# Nanobody variants against a RidA family protein

Target, a RidA family protein: MSLELINPADLPVPEMYTQVVIATGSKLVFISGQQPEDTNGKLVGHGDFAAQARLSFANLGRALSAAGARPDQVCKITIYIVGYNRDEHVPIIETEQISLFGDHKPANVIVGVAIMSPGYLIEVDAIAVI

Starting nanobody, with both chains numbered sequentially: EVQLVESGGGLVQPGGSLRLSCAASGRTDNIHLMAWYRQAPGKGRELVAGITSKGKLFYADSVKGRFTISRDNAKNTLYLQMNSLRPEDTAVYYCAAFKYIDDYPQYHPWDSKIYWGQGTLVTVSS

All structures and binding outcomes here are computed, and none has been tested experimentally.

## Around the target's Glu94

Would His32Arg be worth keeping? No, predicted binding falls sharply. In the binder's CDR1 loop, His32 rests against target Pro91 and hydrogen-bonds to Glu94. Arginine might seem to suit a glutamate, but this variant yields no reliable bound structure to interpret. The starting design remains the template, meaning the best design so far.

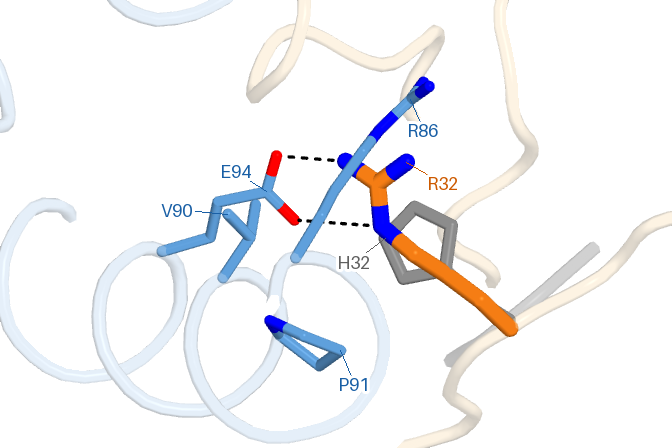
His32Arg, with the old side chain gray, the new one orange, and target Arg86, Val90, Pro91 and Glu94 blue. The close-ups each come from a single predicted structure, whose polar contacts are dashed; the text goes by what most predictions agree on, which may be fewer bonds.

How does binding shift, if at all, with Ser112Arg? It shifts downward in the prediction. Ser112, in CDR3, also hydrogen-bonds to target Glu94. With arginine, the binder's placement is again uncertain, perhaps because the long side chain lacks room.

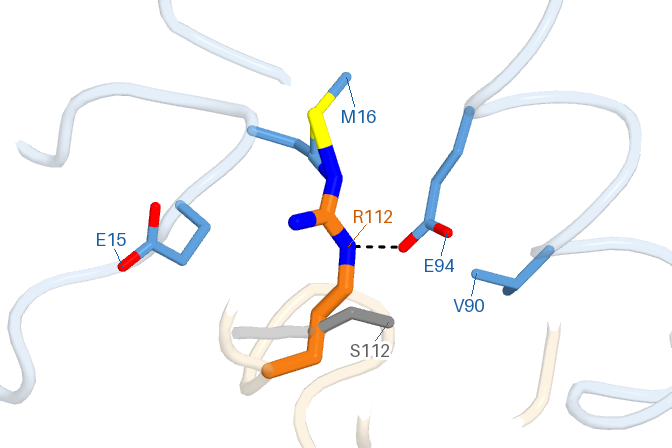
Ser112Arg beside target Glu15, Met16, Val90 and Glu94.

Is Ser112Thr bad news for binding? No, predicted binding rises, and the replacement joins the template. Threonine keeps the hydrogen bond to target Glu94 and also packs against that residue, plausibly through its extra methyl group. Binder Trp110 gains its own hydrogen bond to Glu94 and a contact with target Ile93. These gains seem to outweigh lost contacts with target Pro14, Asp87 and Pro91.

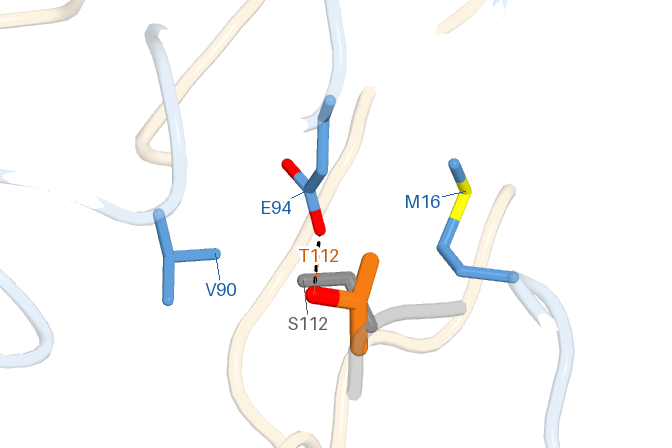
Ser112Thr beside target Met16, Val90 and Glu94.

## CDR3 along the target's helical surface

True or false: Tyr100Trp would cost the binder some binding. False; it is predicted to gain, and Trp100 is carried forward. Tyrosine lies against target Arg86 and hydrogen-bonds to its backbone. Tryptophan trades that bond for one to Asp87 and covers both Arg86 and Val90, suggesting that a broader ring suits this patch.

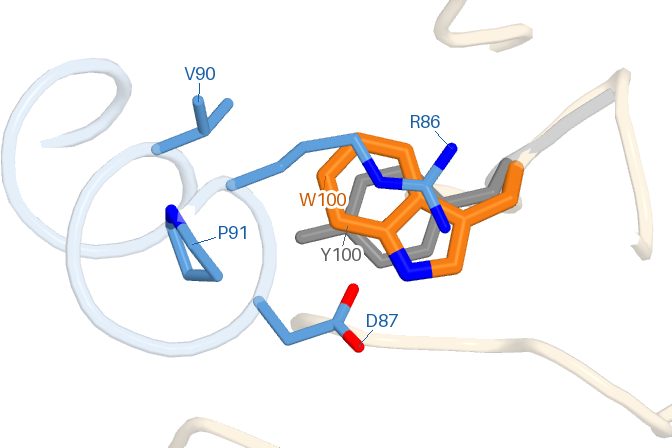
Tyr100Trp with target Arg86, Asp87, Val90 and Pro91.

Does Phe98His strengthen, weaken or preserve binding? It strengthens it, by this estimate, and His98 enters the template. Phenylalanine packs against target Glu94 and Ile98, whereas histidine hydrogen-bonds to Glu94. Binder Thr112 also recovers its packing on Glu94, which had lapsed with Tyr100Trp. A compact polar ring is probably the better neighbor for this carboxylate.

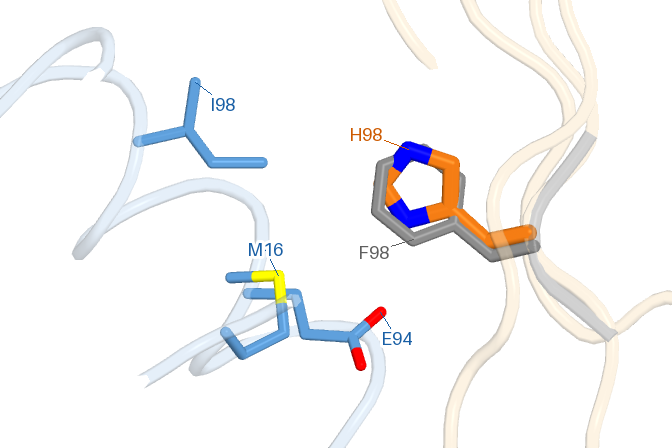
Phe98His with target Met16, Glu94 and Ile98.

## The site around binder Trp110

True or false: the Trp110Asn variant would outperform the template. False; it is expected to bind less well. Trp110, in CDR3, bridges the target's loop residues Met16 and Tyr17, helical Val90, Ile93, Glu94 and Gln97, and strand residues Asn108 and Ile110. The much smaller asparagine reaches only Tyr17 and loses the hydrogen bond to Glu94.

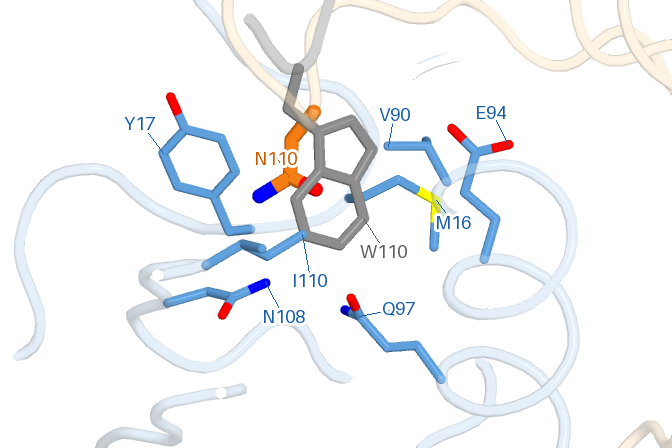
Trp110Asn among target Met16, Tyr17, Val90, Glu94, Gln97, Asn108 and Ile110.

If Trp110Tyr were adopted, would it be worth keeping? No, modeled binding declines. Although aromatic and able to donate a hydrogen bond, tyrosine makes no lasting contact with the target. Tryptophan's broad packing and its bond to target Glu94 apparently depend on the shape of its double ring.

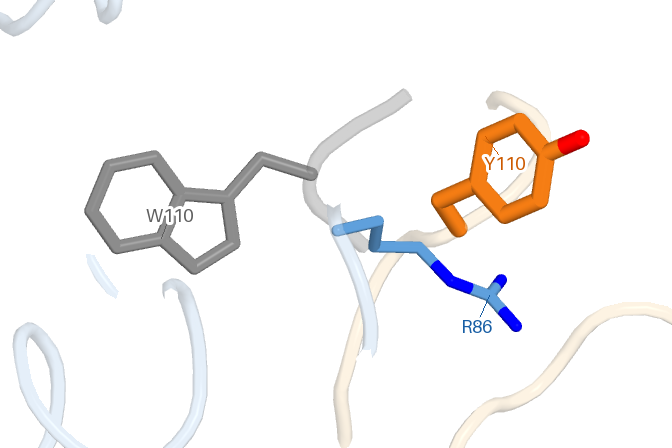
Trp110Tyr, with the old binder overlaid on the new pose and target Arg86 drawn.

## CDR3 near the target's Glu94 and Glu15

Which way, if any, does His98Tyr move binding? Steeply downward, according to the prediction. Tyrosine packs against target Glu94 and Ile98, as phenylalanine did, but gives up histidine's hydrogen bond to Glu94. That bond appears more valuable here than aromatic packing.

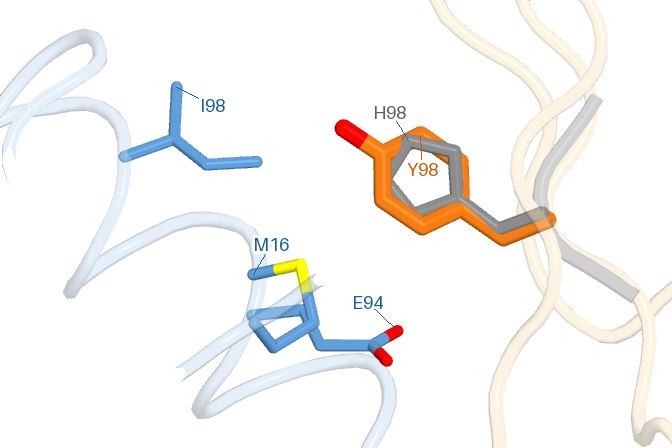
His98Tyr beside target Met16, Glu94 and Ile98.

Does Ile114Glu spell trouble for binding? Yes, predicted binding suffers. Binder Ile114 leans on target Glu15. Glutamate adds a backbone hydrogen bond to Glu15 and a contact with Met16, but it brings two negative charges together, and their repulsion may outweigh the additions.

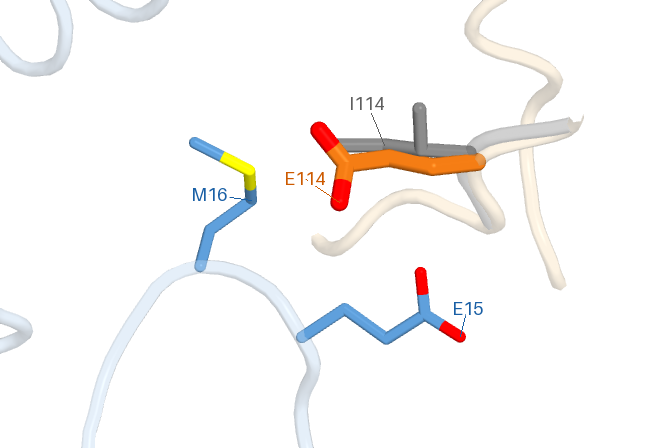
Ile114Glu beside target Glu15 and Met16.

## CDR1 against the target's Thr95

True or false: Leu33Phe would give up some binding. True, and the computed loss is large. Binder Leu33 touches target Thr95, and phenylalanine reaches Pro91 as well. However, binder His32 loses its hydrogen bond to Glu94, while binder Thr52 and Phe58 come away from Pro91 and Thr95, respectively. The bulkier ring seems to gain contact at its neighbors' expense.

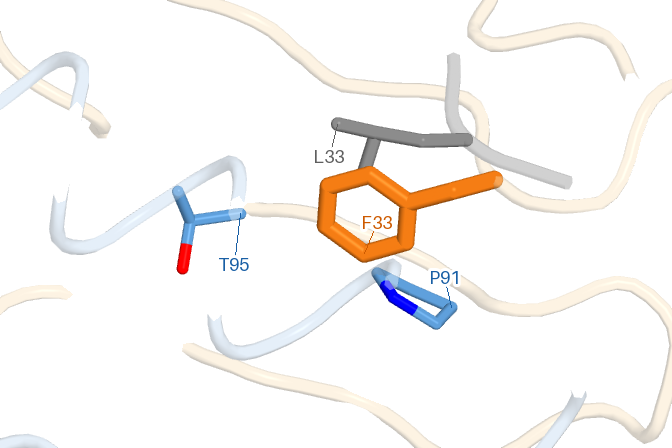
Leu33Phe with target Pro91 and Thr95.

## CDR3 across the target's helices and loops

What is the best estimate for Trp100Asp: stronger, weaker or unchanged binding? Much weaker, by this prediction. Aspartate forms a salt bridge with target Arg86 but forfeits tryptophan's packing on Arg86, Val90 and Pro91 and its hydrogen bond to Asp87. A charge pair appears to be a poor substitute for that coverage.

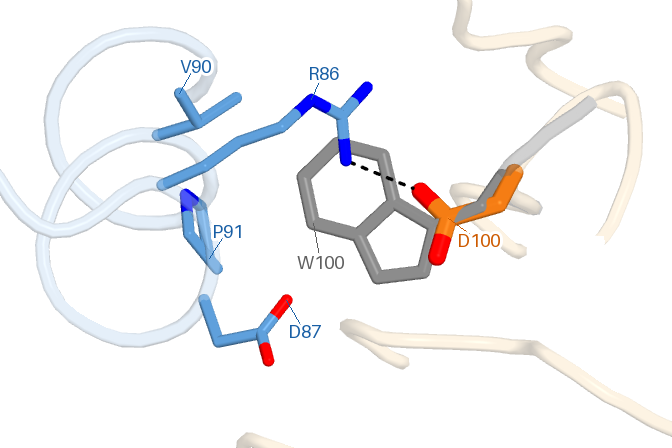
Trp100Asp with target Arg86, Asp87, Val90 and Pro91.

True or false: the His98Arg variant would bind better than the template. False; it is predicted to do far worse. Arginine only grazes target Glu15, Met16, Glu94 and Ile98, without histidine's hydrogen bond. Binder Trp110 also loses its bond to Glu94, and binder Lys113 its salt bridge to Glu15. Fit probably matters more here than opposite charge.

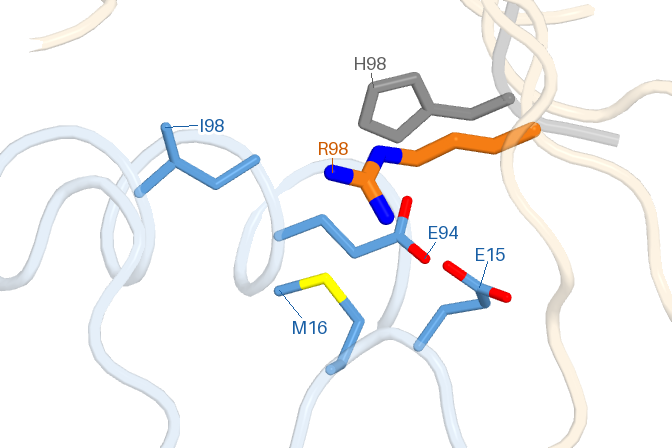
His98Arg among target Glu15, Met16, Glu94 and Ile98.

Would Ile114Asn earn a place in the template? No, predicted binding drops greatly. Asparagine touches target Glu15 just as isoleucine does, so the local contacts do not explain the drop. Farther away, binder Leu33, Thr52 and Phe58 lose contacts with target Thr95, Pro91 and Glu96, respectively, which may reflect a subtle change in seating.

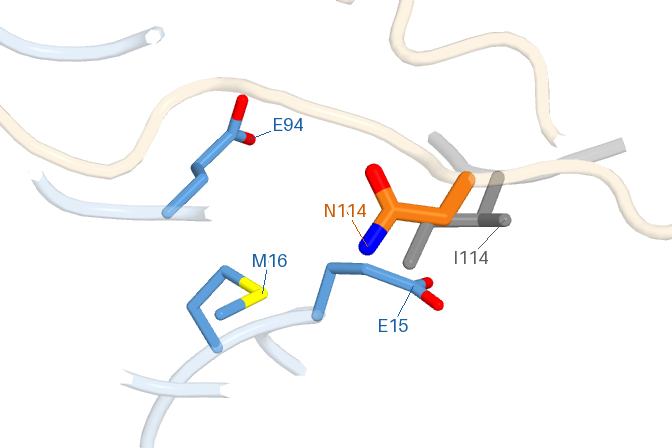
Ile114Asn near target Glu15, Met16 and Glu94.

How does binding respond, if at all, to Trp110Gly? It shifts downward in the model. Without a side chain, the position loses tryptophan's extensive packing and its hydrogen bond, and merely brushes target Arg86. The binder also moves on the target, consistent with Trp110 serving as an anchor.

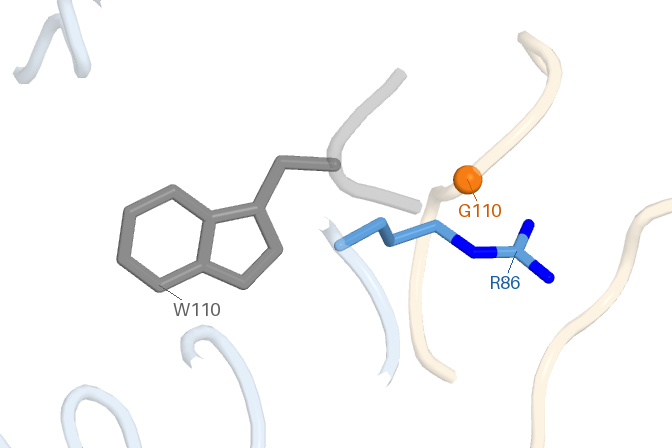
Trp110Gly, with the old binder overlaid on the new pose and target Arg86 drawn.

Is Trp100Tyr bad news for binding? Yes, predicted binding suffers greatly. The restored tyrosine touches target Arg86 and hydrogen-bonds to both its backbone and Asp87, but does not pack against Val90 or Pro91. Since either ring can bond to Asp87, tryptophan's advantage probably lies in covering those nonpolar residues.

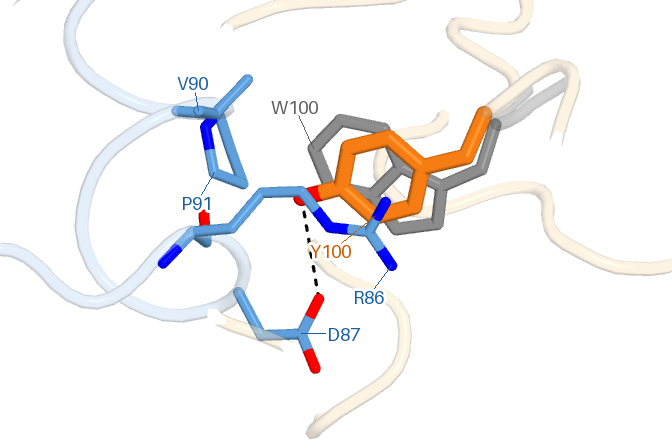
Trp100Tyr beside target Arg86, Asp87, Val90 and Pro91.

True or false: Lys113Tyr would cost the binder some of its binding. True, the prediction is a loss. Lysine lies along target Glu15 and forms a salt bridge with it, while neutral tyrosine hardly reaches it. Binder Trp110 also loses its hydrogen bond to target Glu94, so both losses may contribute.

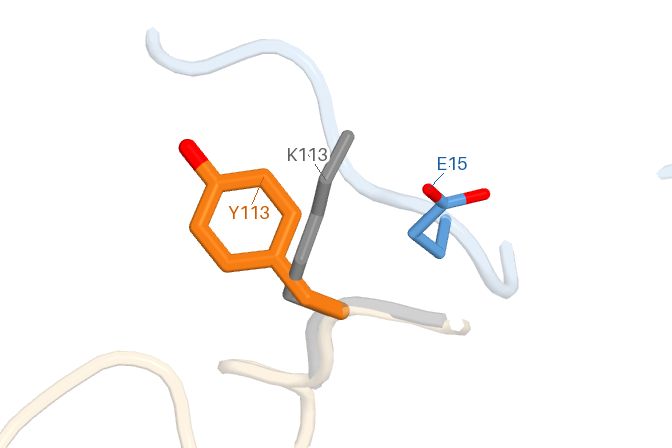
Lys113Tyr beside target Glu15.

## The interface as a whole

The best design is Phe98His + Tyr100Trp + Ser112Thr. Its interface is modeled with confidence, and it is predicted to bind far better than the starting nanobody.

Its sequence: EVQLVESGGGLVQPGGSLRLSCAASGRTDNIHLMAWYRQAPGKGRELVAGITSKGKLFYADSVKGRFTISRDNAKNTLYLQMNSLRPEDTAVYYCAAHKWIDDYPQYHPWDTKIYWGQGTLVTVSS

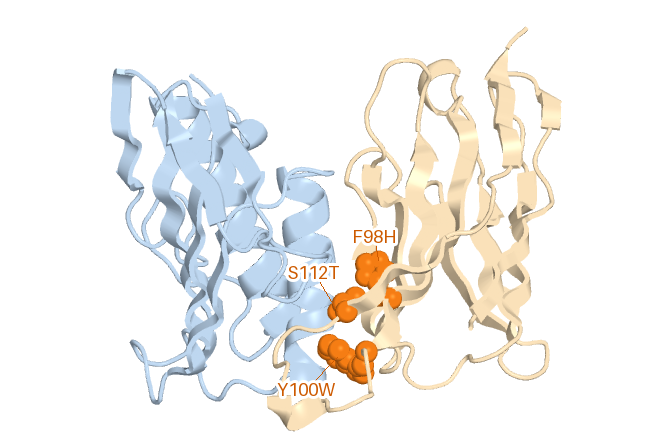
The whole complex, with the target pale blue, the binder pale orange, and the side chains of Phe98His + Tyr100Trp + Ser112Thr as orange spheres.

The predictions favor a binder that surrounds target Glu94 with well-fitted hydrogen-bond donors: His32, His98, Trp110 and Thr112. They also favor broad rings at two binder positions, with Trp110 spanning the target's loop, helix and strand, and Trp100 covering Arg86, Val90 and Pro91. Beside target Glu15, they prefer the binder's positive Lys113 and nonpolar Ile114, and against target Thr95 they prefer leucine to phenylalanine at binder position 33.

On the binder, the predictions argue against arginine at 32, 98 or 112 despite the nearby glutamate, six-membered rings at 98, smaller side chains at 100 or 110, and acidic or amide side chains at 114. They favor keeping the bonds around target Glu94 and the tryptophan packing intact over adding a contact or charge pair that disturbs them.